# A minibinder against a Nocardiopsis DUF222 domain-containing protein

The binder covers a mixed surface of helices, short strands and loops on a DUF222 domain-containing protein from Nocardiopsis. Aromatic and aliphatic side chains lie there among polar and charged ones.

Target sequence: MTAELAEGLRNWAEGYTADTAAVNLLIEHDVWLRRPDFVNRCVHQVPVSALVDPVRPIAHIDWEKAVKALNRRTFPASSSETGVLRIAASLAEDHPVKLRDALVGMDATTTAAVLTALTTAAGHRDRITLTLAARSRPDWL

Starting binder, 63 residues: MKSEKELERIFFAPLYKRYQKLLAKAEAEGISIDEVAERDGAITTSRDIHSPKFQAFRREQEQ

Structure prediction before any mutation:
């Protein structure tokens, strides 16, 4: 994922807490935004020379197209990867997600990213701290 | 190759979708669109929908 794409997505989401949560989830997860098949189909990057003041990169995700592509199994992806994208689309545009199915097989780092997105969407990101516990330590450390 | 008109549409169509969503909430709740935007944390979007370029785009869509 390029820094310009991440900046563009955050600029589009600015001022919308739910969109910010969804975009930050995909940026933190760093799976879908690296995939050319997803980016080419579902992400629009817009030249900004005449359209915004101040001039800045803008990018947005077509969440409806993303969900339709998931439903048609267009993207080869794990259940965890699919779950993240469905959760992001639900946060951004109210697309339904079966939460139990979305969470199956999700590792701790990805789960933390999802929980962070929920705190952001609820307006409590500045009040809620998430910390990953260390894995069980072998005594050789 | 995308024309300049197509590029405007690609940028403003998602903003128009946000505008329609805010408008529907405002009508359903009997409050102003600006009140909905403040509640929903959409302050930047509320400002953008009042820009002359967006208003021209909006009028074109509604003809």
């Amino acid at each position: 994922m390029t820094a310009e794409l991440a900046e563009g997505l955050r600029n589009w989401a600015e001022g919308y807490t739910a969109d910010t949560a969804a975009v930050n989830l995909l940026i933190e997860h760093d799976v879908w935004l690296r995939r050319p098949d997803f980016v080419n189909r579902c992400v629009h990057q817009v030249p900004v020379s005449a359209l915004v003041d101040p001039v800045r990169p803008i990018a947005h995700i077509d969440w409806e197209k993303a969900v339709k592509a998931l439903n048609r199994r267009t993207f080869p992806a794990s259940s965890s990867e699919t779950g993240v994208l469905r959760i992001a689309a639900s946060l951004a545009e109210d697309h339904p997600v079966k939460l139990r199915d979305a969470l199956v097989g999700m590792d701790a780092t990805t789960t933390a990213a999802v929980l962070t997105a929920l705190t952001t969407a609820a307006g409590h990101r500045d009040r809620i701290t998430l910390t990953l516990a260390a894995r069980s330590r072998p005594d050789w450390l | 190759m995308k024309s300049e008109k197509e590029l405007e549409r690609i940028f403003f169509a998602p903003l128009y979708k946000r505008y329609q969503k805010l408008l529907a909430k405002a009508e359903a709740e009997g409050i102003s669109i600006d009140e909905v935007a403040e509640r929903d944390g959409a302050i930047t979007t509320s400002r953008d929908i009042h820009s002359p370029k967006f208003q021209a785009f909006r009028r074109e869509q509604e003809q």

All structures and binding outcomes here are computed, and none is measured. Each step makes one or more swaps in the parent, the best design so far, and swapped positions always belong to the binder.

## Helix 1 and nearby positions

Step 1 swaps I to L at position 10 and P to L at 14, both in helix 1, and R to Q at 47 in helix 3. The starting design has no reliable pose from which to read contacts. With these swaps, the predicted interaction is greatly reinforced, and the variant becomes the parent. L14 packs against target W12 and H60, while L10 grazes target H44 and Q47 grazes target V52. Replacing proline plausibly steadies the helix and adds nonpolar surface, though no swap is tested alone.

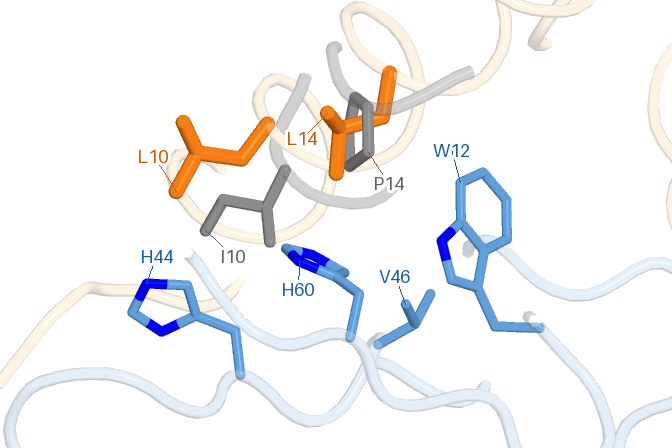
P to L at 14 and I to L at 10 near target W12, H44, V46 and H60, with old side chains gray, new ones orange and target residues blue. These views use one predicted model apiece and draw its polar contacts as dashes; the text counts only contacts that most of the models share.

Step 2 swaps K to R at position 2, L to Q at 10 and F to H at 12. K2 rests on target H44 near the like-charged target K65, L10 grazes that histidine, and F12 packs on target A50. Predicted binding is about equal to the parent's, so the parent stays. H12 has no steady contact and R2 only brushes target H44, but Q10 reaches target H60. New contacts from binder residues 43 to 45 may offset the losses.

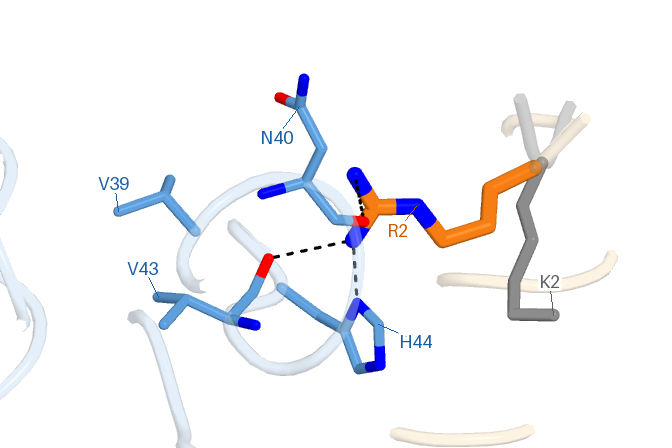
K to R at 2, with target V39, N40, V43 and H44.

Step 3 swaps E to A at position 4, F to W at 11 and D to G at 40. E4 lies against target P47, F11 against target W12 and V46, and D40 just reaches target G15. The predicted verdict is much worse binding, and no reliable pose remains. Tryptophan may be too bulky here, but the other swaps could also contribute.

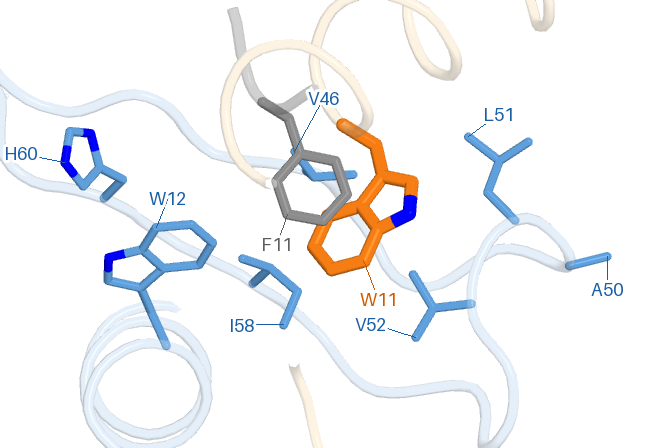
F to W at 11, with target W12, V46, A50, L51, V52, I58 and H60.

Step 4 swaps S to A at position 46 in helix 3, where serine makes no lasting target contact. The swap leaves the modelled interaction essentially undisturbed and is not kept. Alanine makes no steady contact either, which probably explains the indifference.

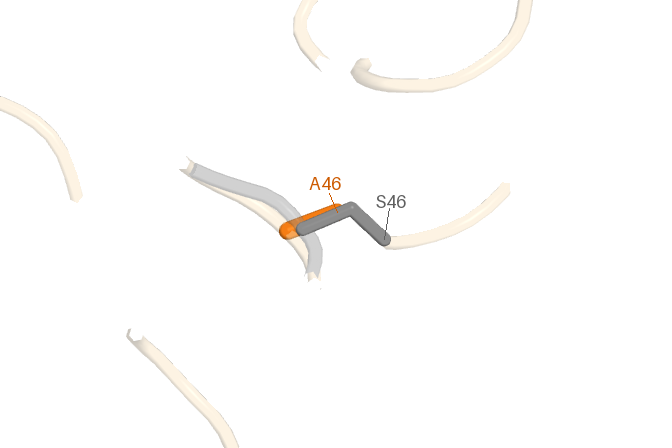
S to A at 46, with no target residue close enough to draw.

## The contacts around target residues 12 to 19 and H44

Step 5 swaps E to M at position 8 and G to Y at 41. E8 packs on target A50, and G41, in a loop, skims target E14 and G15. Against the parent, predicted binding is far worse, and the pose becomes uncertain. The loop may need glycine's small size or flexibility, although methionine's share is unknown.

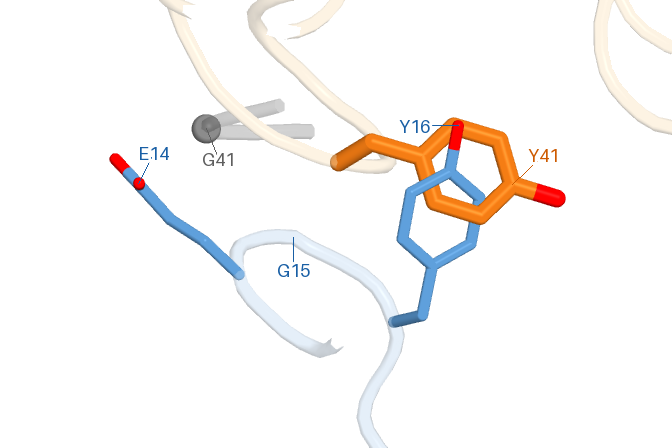
G to Y at 41, laid onto the parent's pose, with target E14, G15 and Y16.

Step 6 swaps L to I at position 10, where leucine lightly touches target H44. Predicted binding holds steady, and the parent stays. Isoleucine brushes target H44 and H60, suggesting that either isomer serves at this marginal contact.

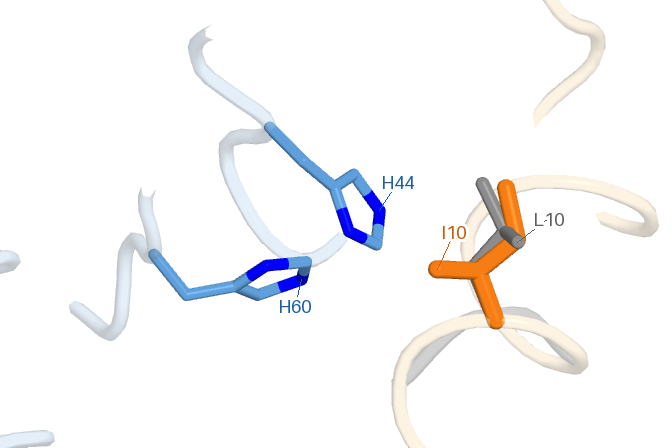
L to I at 10, with target H44 and H60.

Step 7 swaps L to Y at position 10 and F to D at 11. L10 grazes target H44, and F11 packs on target W12 and V46. Together the swaps severely undermine the predicted interaction, leaving no dependable pose. Placing a carboxylate against nonpolar side chains is a likely cost, though tyrosine may add to it.

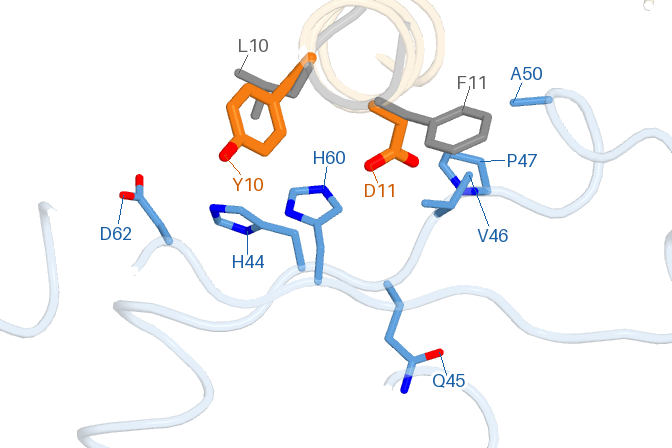
L to Y at 10 and F to D at 11, laid onto the parent's pose, with target H44, Q45, V46, P47, A50, H60 and D62.

Step 8 swaps R to P at position 18 in helix 1. R18 hydrogen-bonds to the backbone of target W12, packs on target W12 and Y16, and forms a salt bridge with target D19. The variant is predicted to bind far worse, with no settled pose. Proline cannot supply that hydrogen bond or charge, and it probably distorts the helix too.

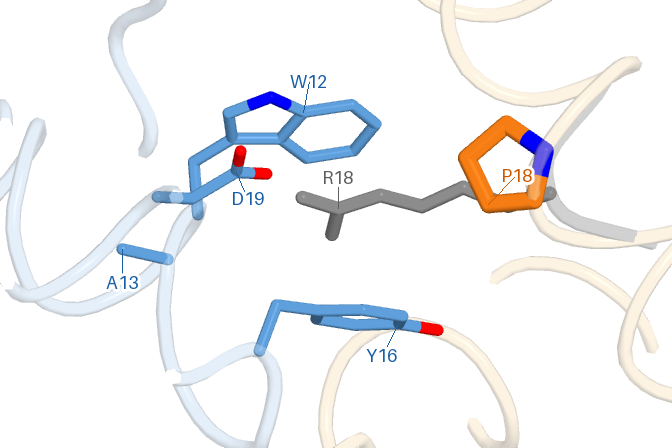
R to P at 18, laid onto the parent's pose, with target W12, A13, Y16 and D19.

Step 9 swaps A to M at position 42, a loop residue resting on target Y16. The computed verdict is little change, and the parent stays. M42 covers target G15 as well as Y16, and binder L10 settles against target H44 and H60. The contacts do not explain why this extra packing brings no gain.

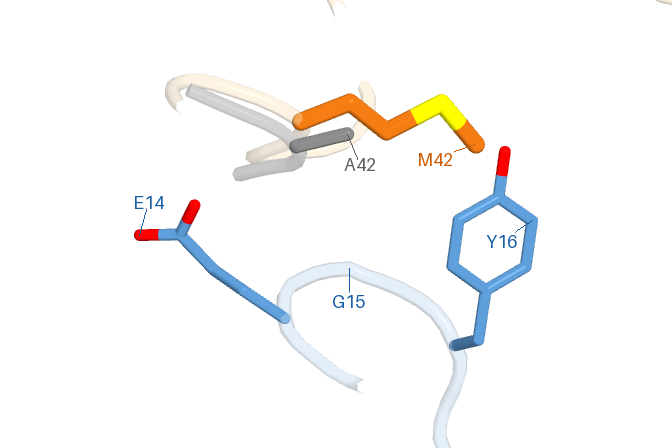
A to M at 42, with target E14, G15 and Y16.

Step 10 swaps G to N at position 41, T to E at 44 and Q to S at 47. G41 skims target E14 and G15, and Q47 grazes target V52. T44 hydrogen-bonds to target E14 and R56 and packs on target I58. The modelled interaction is greatly weakened, and the pose is no longer reliable. Glutamate would replace a hydroxyl with a negative charge beside target E14, a plausible cost that cannot be separated from the other swaps.

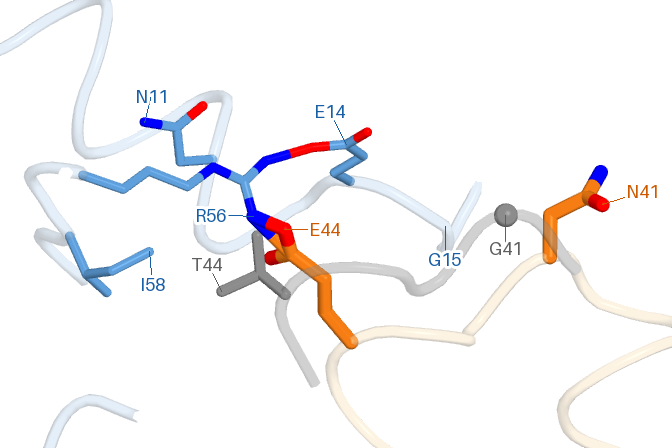
T to E at 44 and G to N at 41, with target N11, E14, G15, R56 and I58.

## The binder's N terminus and the target loop from 46 to 52

Step 11 swaps K to L at position 2 and L to I at 10. K2 sits on target H44 close to target K65, while L10 grazes target H44. Predicted binding is better, and this variant becomes the parent. L2 keeps the histidine contact, I10 brushes target H44 and H60, and binder T44 gains a backbone hydrogen bond to target E14. Because isoleucine alone is neutral in step 6, the gain likely comes from position 2, perhaps by removing charge repulsion that arginine in step 2 would retain.

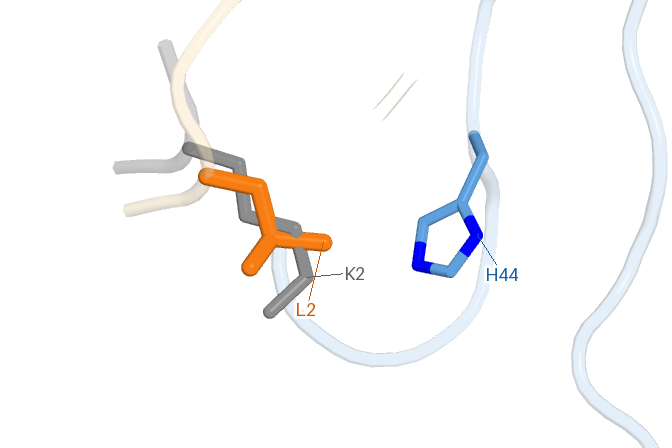
K to L at 2, with target H44.

Step 12 swaps F to M at position 11 and K to E at 53. F11 packs on target W12, V46 and I58, and K53, in helix 4, hydrogen-bonds to the backbone of target S49. Predicted binding worsens sharply, with no trustworthy pose. Methionine lacks the flat ring, and glutamate cannot donate lysine's hydrogen bond, so either could be responsible.

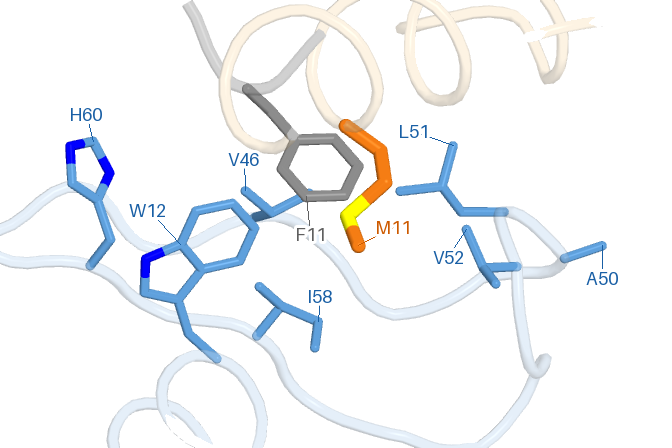
F to M at 11, with target W12, V46, A50, L51, V52, I58 and H60.

Step 13 swaps D to N at position 48 in helix 3, where aspartate just reaches target V52 and I58. This swap reinforces the predicted interaction and is carried forward. N48 packs on target V52 and hydrogen-bonds to its backbone. Binder F11, F12 and S51 gain packing on target L51, A50 and V52, respectively. A neutral amide, which can donate a hydrogen bond, probably suits this nonpolar stretch better than a carboxylate.

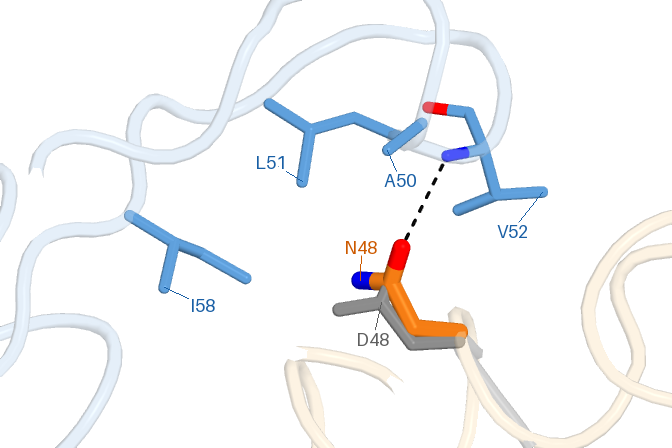
D to N at 48, with target A50, L51, V52 and I58.

## The helix 1 face, from target W12 to P47

Step 14 swaps E to M at position 4 and F to M at 11. E4 rests on target P47, and F11 now packs on target W12, V46, L51 and I58. Predicted binding falls far below the parent's. M4 keeps its contact, but M11 trades target L51 and I58 for H60, and binder F12 leaves target A50. Methionine seems to fill this pocket less well, though it is not tested alone.

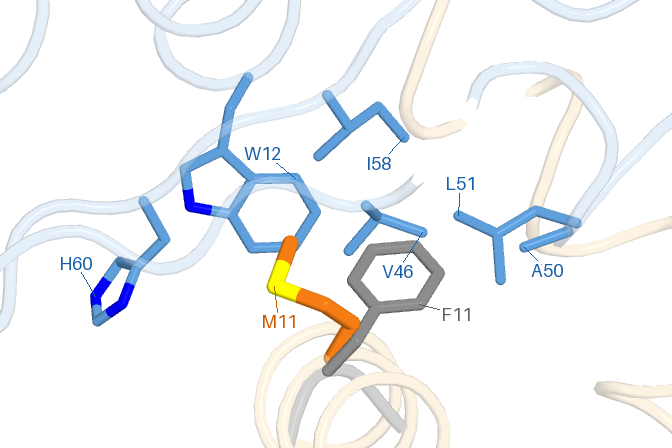
F to M at 11, with target W12, V46, A50, L51, I58 and H60.

Step 15 swaps F to W at position 11, R to L at 18 and Q to H at 47. F11 fills its pocket, R18 engages target W12, Y16 and D19, and Q47 grazes target V52 and R56. The computed verdict is a large loss. H47 still grazes target V52, W11 retains only target V46 and I58, and L18 contacts only target Y16. Binder K21 takes over the salt bridge to target D19, and binder K21 and L22 pack on target Y16. These gains apparently cannot offset binder residues 11, 15 and 18 all leaving target W12, along with lost packing on target A50 and V52.

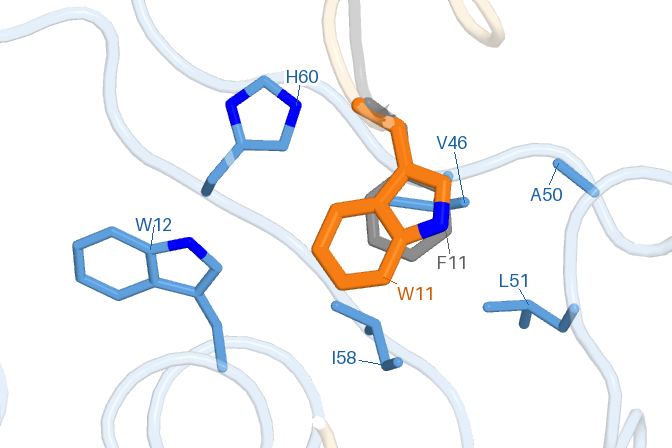
F to W at 11, with target W12, V46, A50, L51, I58 and H60.

Step 16 swaps R to N at position 18 and D to L at 40. R18 holds target W12, Y16 and D19, whereas D40 skims target G15. The swaps weaken the predicted interaction. L40 packs on target G15, but N18 keeps only target Y16. Binder T44 shifts from target E14 toward N11 and W12, and binder F11 and L15 lose packing. Asparagine probably lacks the reach and charge to replace arginine, although leucine may contribute.

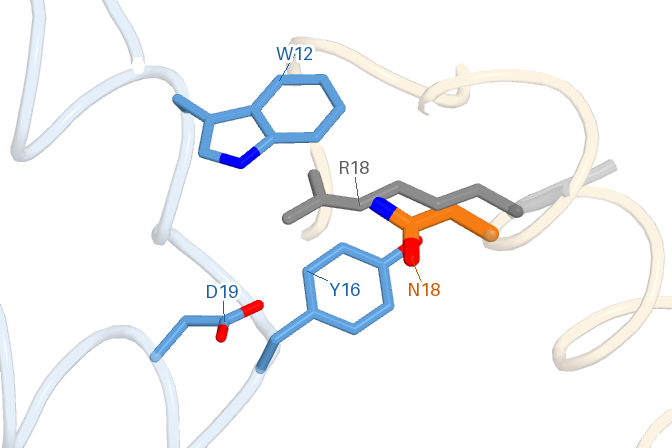
R to N at 18, with target W12, Y16 and D19.

Step 17 swaps E to R at position 8 and I to L at 10. E8 packs on target A50, and I10 brushes target H44 and H60. Modelled binding roughly matches the parent's, and the parent stays. R8 keeps the same contact, and L10 packs on both histidines. Binder E4 and I43 gain hydrogen bonds, while binder F11 loses target L51. Position 8 appears to need no particular charge.

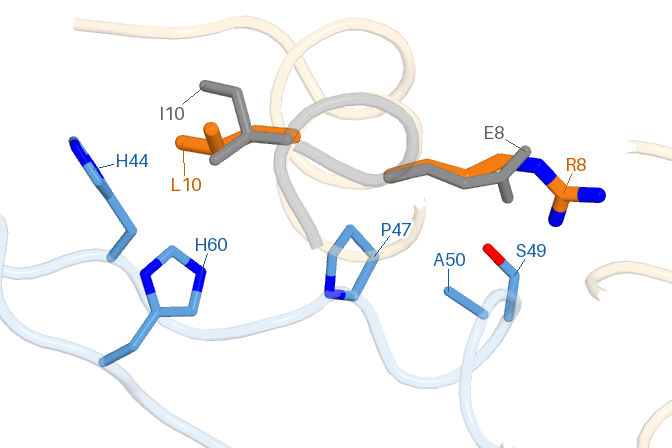
E to R at 8 and I to L at 10, with target H44, P47, S49, A50 and H60.

Step 18 swaps L to F at position 7 and A to H at 42. L7 packs on target H44 and P47, and A42 on target Y16. Predicted binding is much worsened. F7 keeps both partners, and H42 adds hydrogen bonds to the backbone of target E14 and G15. However, binder T44 loses a hydrogen bond to target E14, and binder S51 leaves target V52. The rings may displace neighbouring residues, but the contacts do not clearly explain so large a drop.

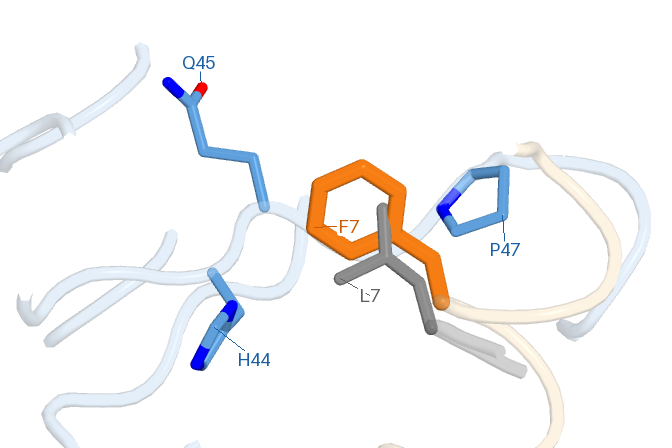
L to F at 7, with target H44, Q45 and P47.

## What the target wants from a binder

The best design comes from step 13, with a confident modelled interface and far better predicted binding than the start. It carries K to L at position 2, P to L at 14, R to Q at 47 and D to N at 48, with position 10 back at isoleucine.

Final binder: MLSEKELERIFFALLYKRYQKLLAKAEAEGISIDEVAERDGAITTSQNIHSPKFQAFRREQEQ

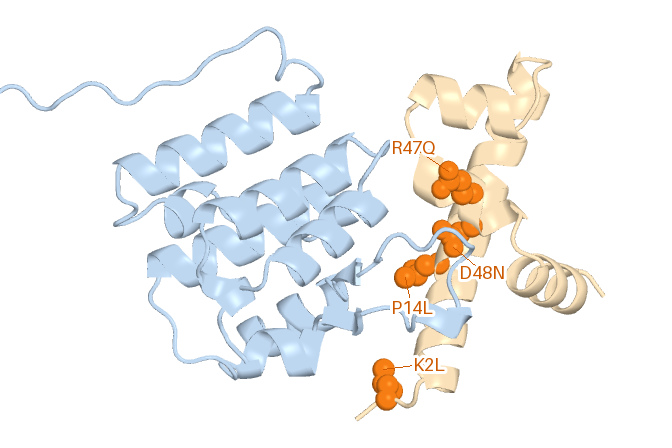
The final complex, with the target pale blue, the binder pale orange and side chains that differ from the start as orange spheres.

The predictions favor a nonpolar face on binder helix 1. F11 sits among target W12, V46, L51 and I58, L14 and L15 cover target W12, and L7 meets target H44 and P47. Beside this face, they favor the long, positive side chain of binder R18, which links target W12, Y16 and D19. Every variant replacing binder F11 or R18 is predicted to bind worse, although only proline at 18 is tested alone.

At the edges, the predictions favor an uncharged leucine at binder position 2 and an amide at 48 for the backbone of target V52. They also support, less directly, keeping binder G41, the hydroxyl of T44 facing target E14 and R56, and K53 as a donor to the backbone of target S49. Binder positions 8, 10 and 46 tolerate some variation, and 42 accepts methionine. The predictions argue against proline within helix 1, an acid at 11 or 44, and added bulk that gains peripheral contacts while disturbing established ones.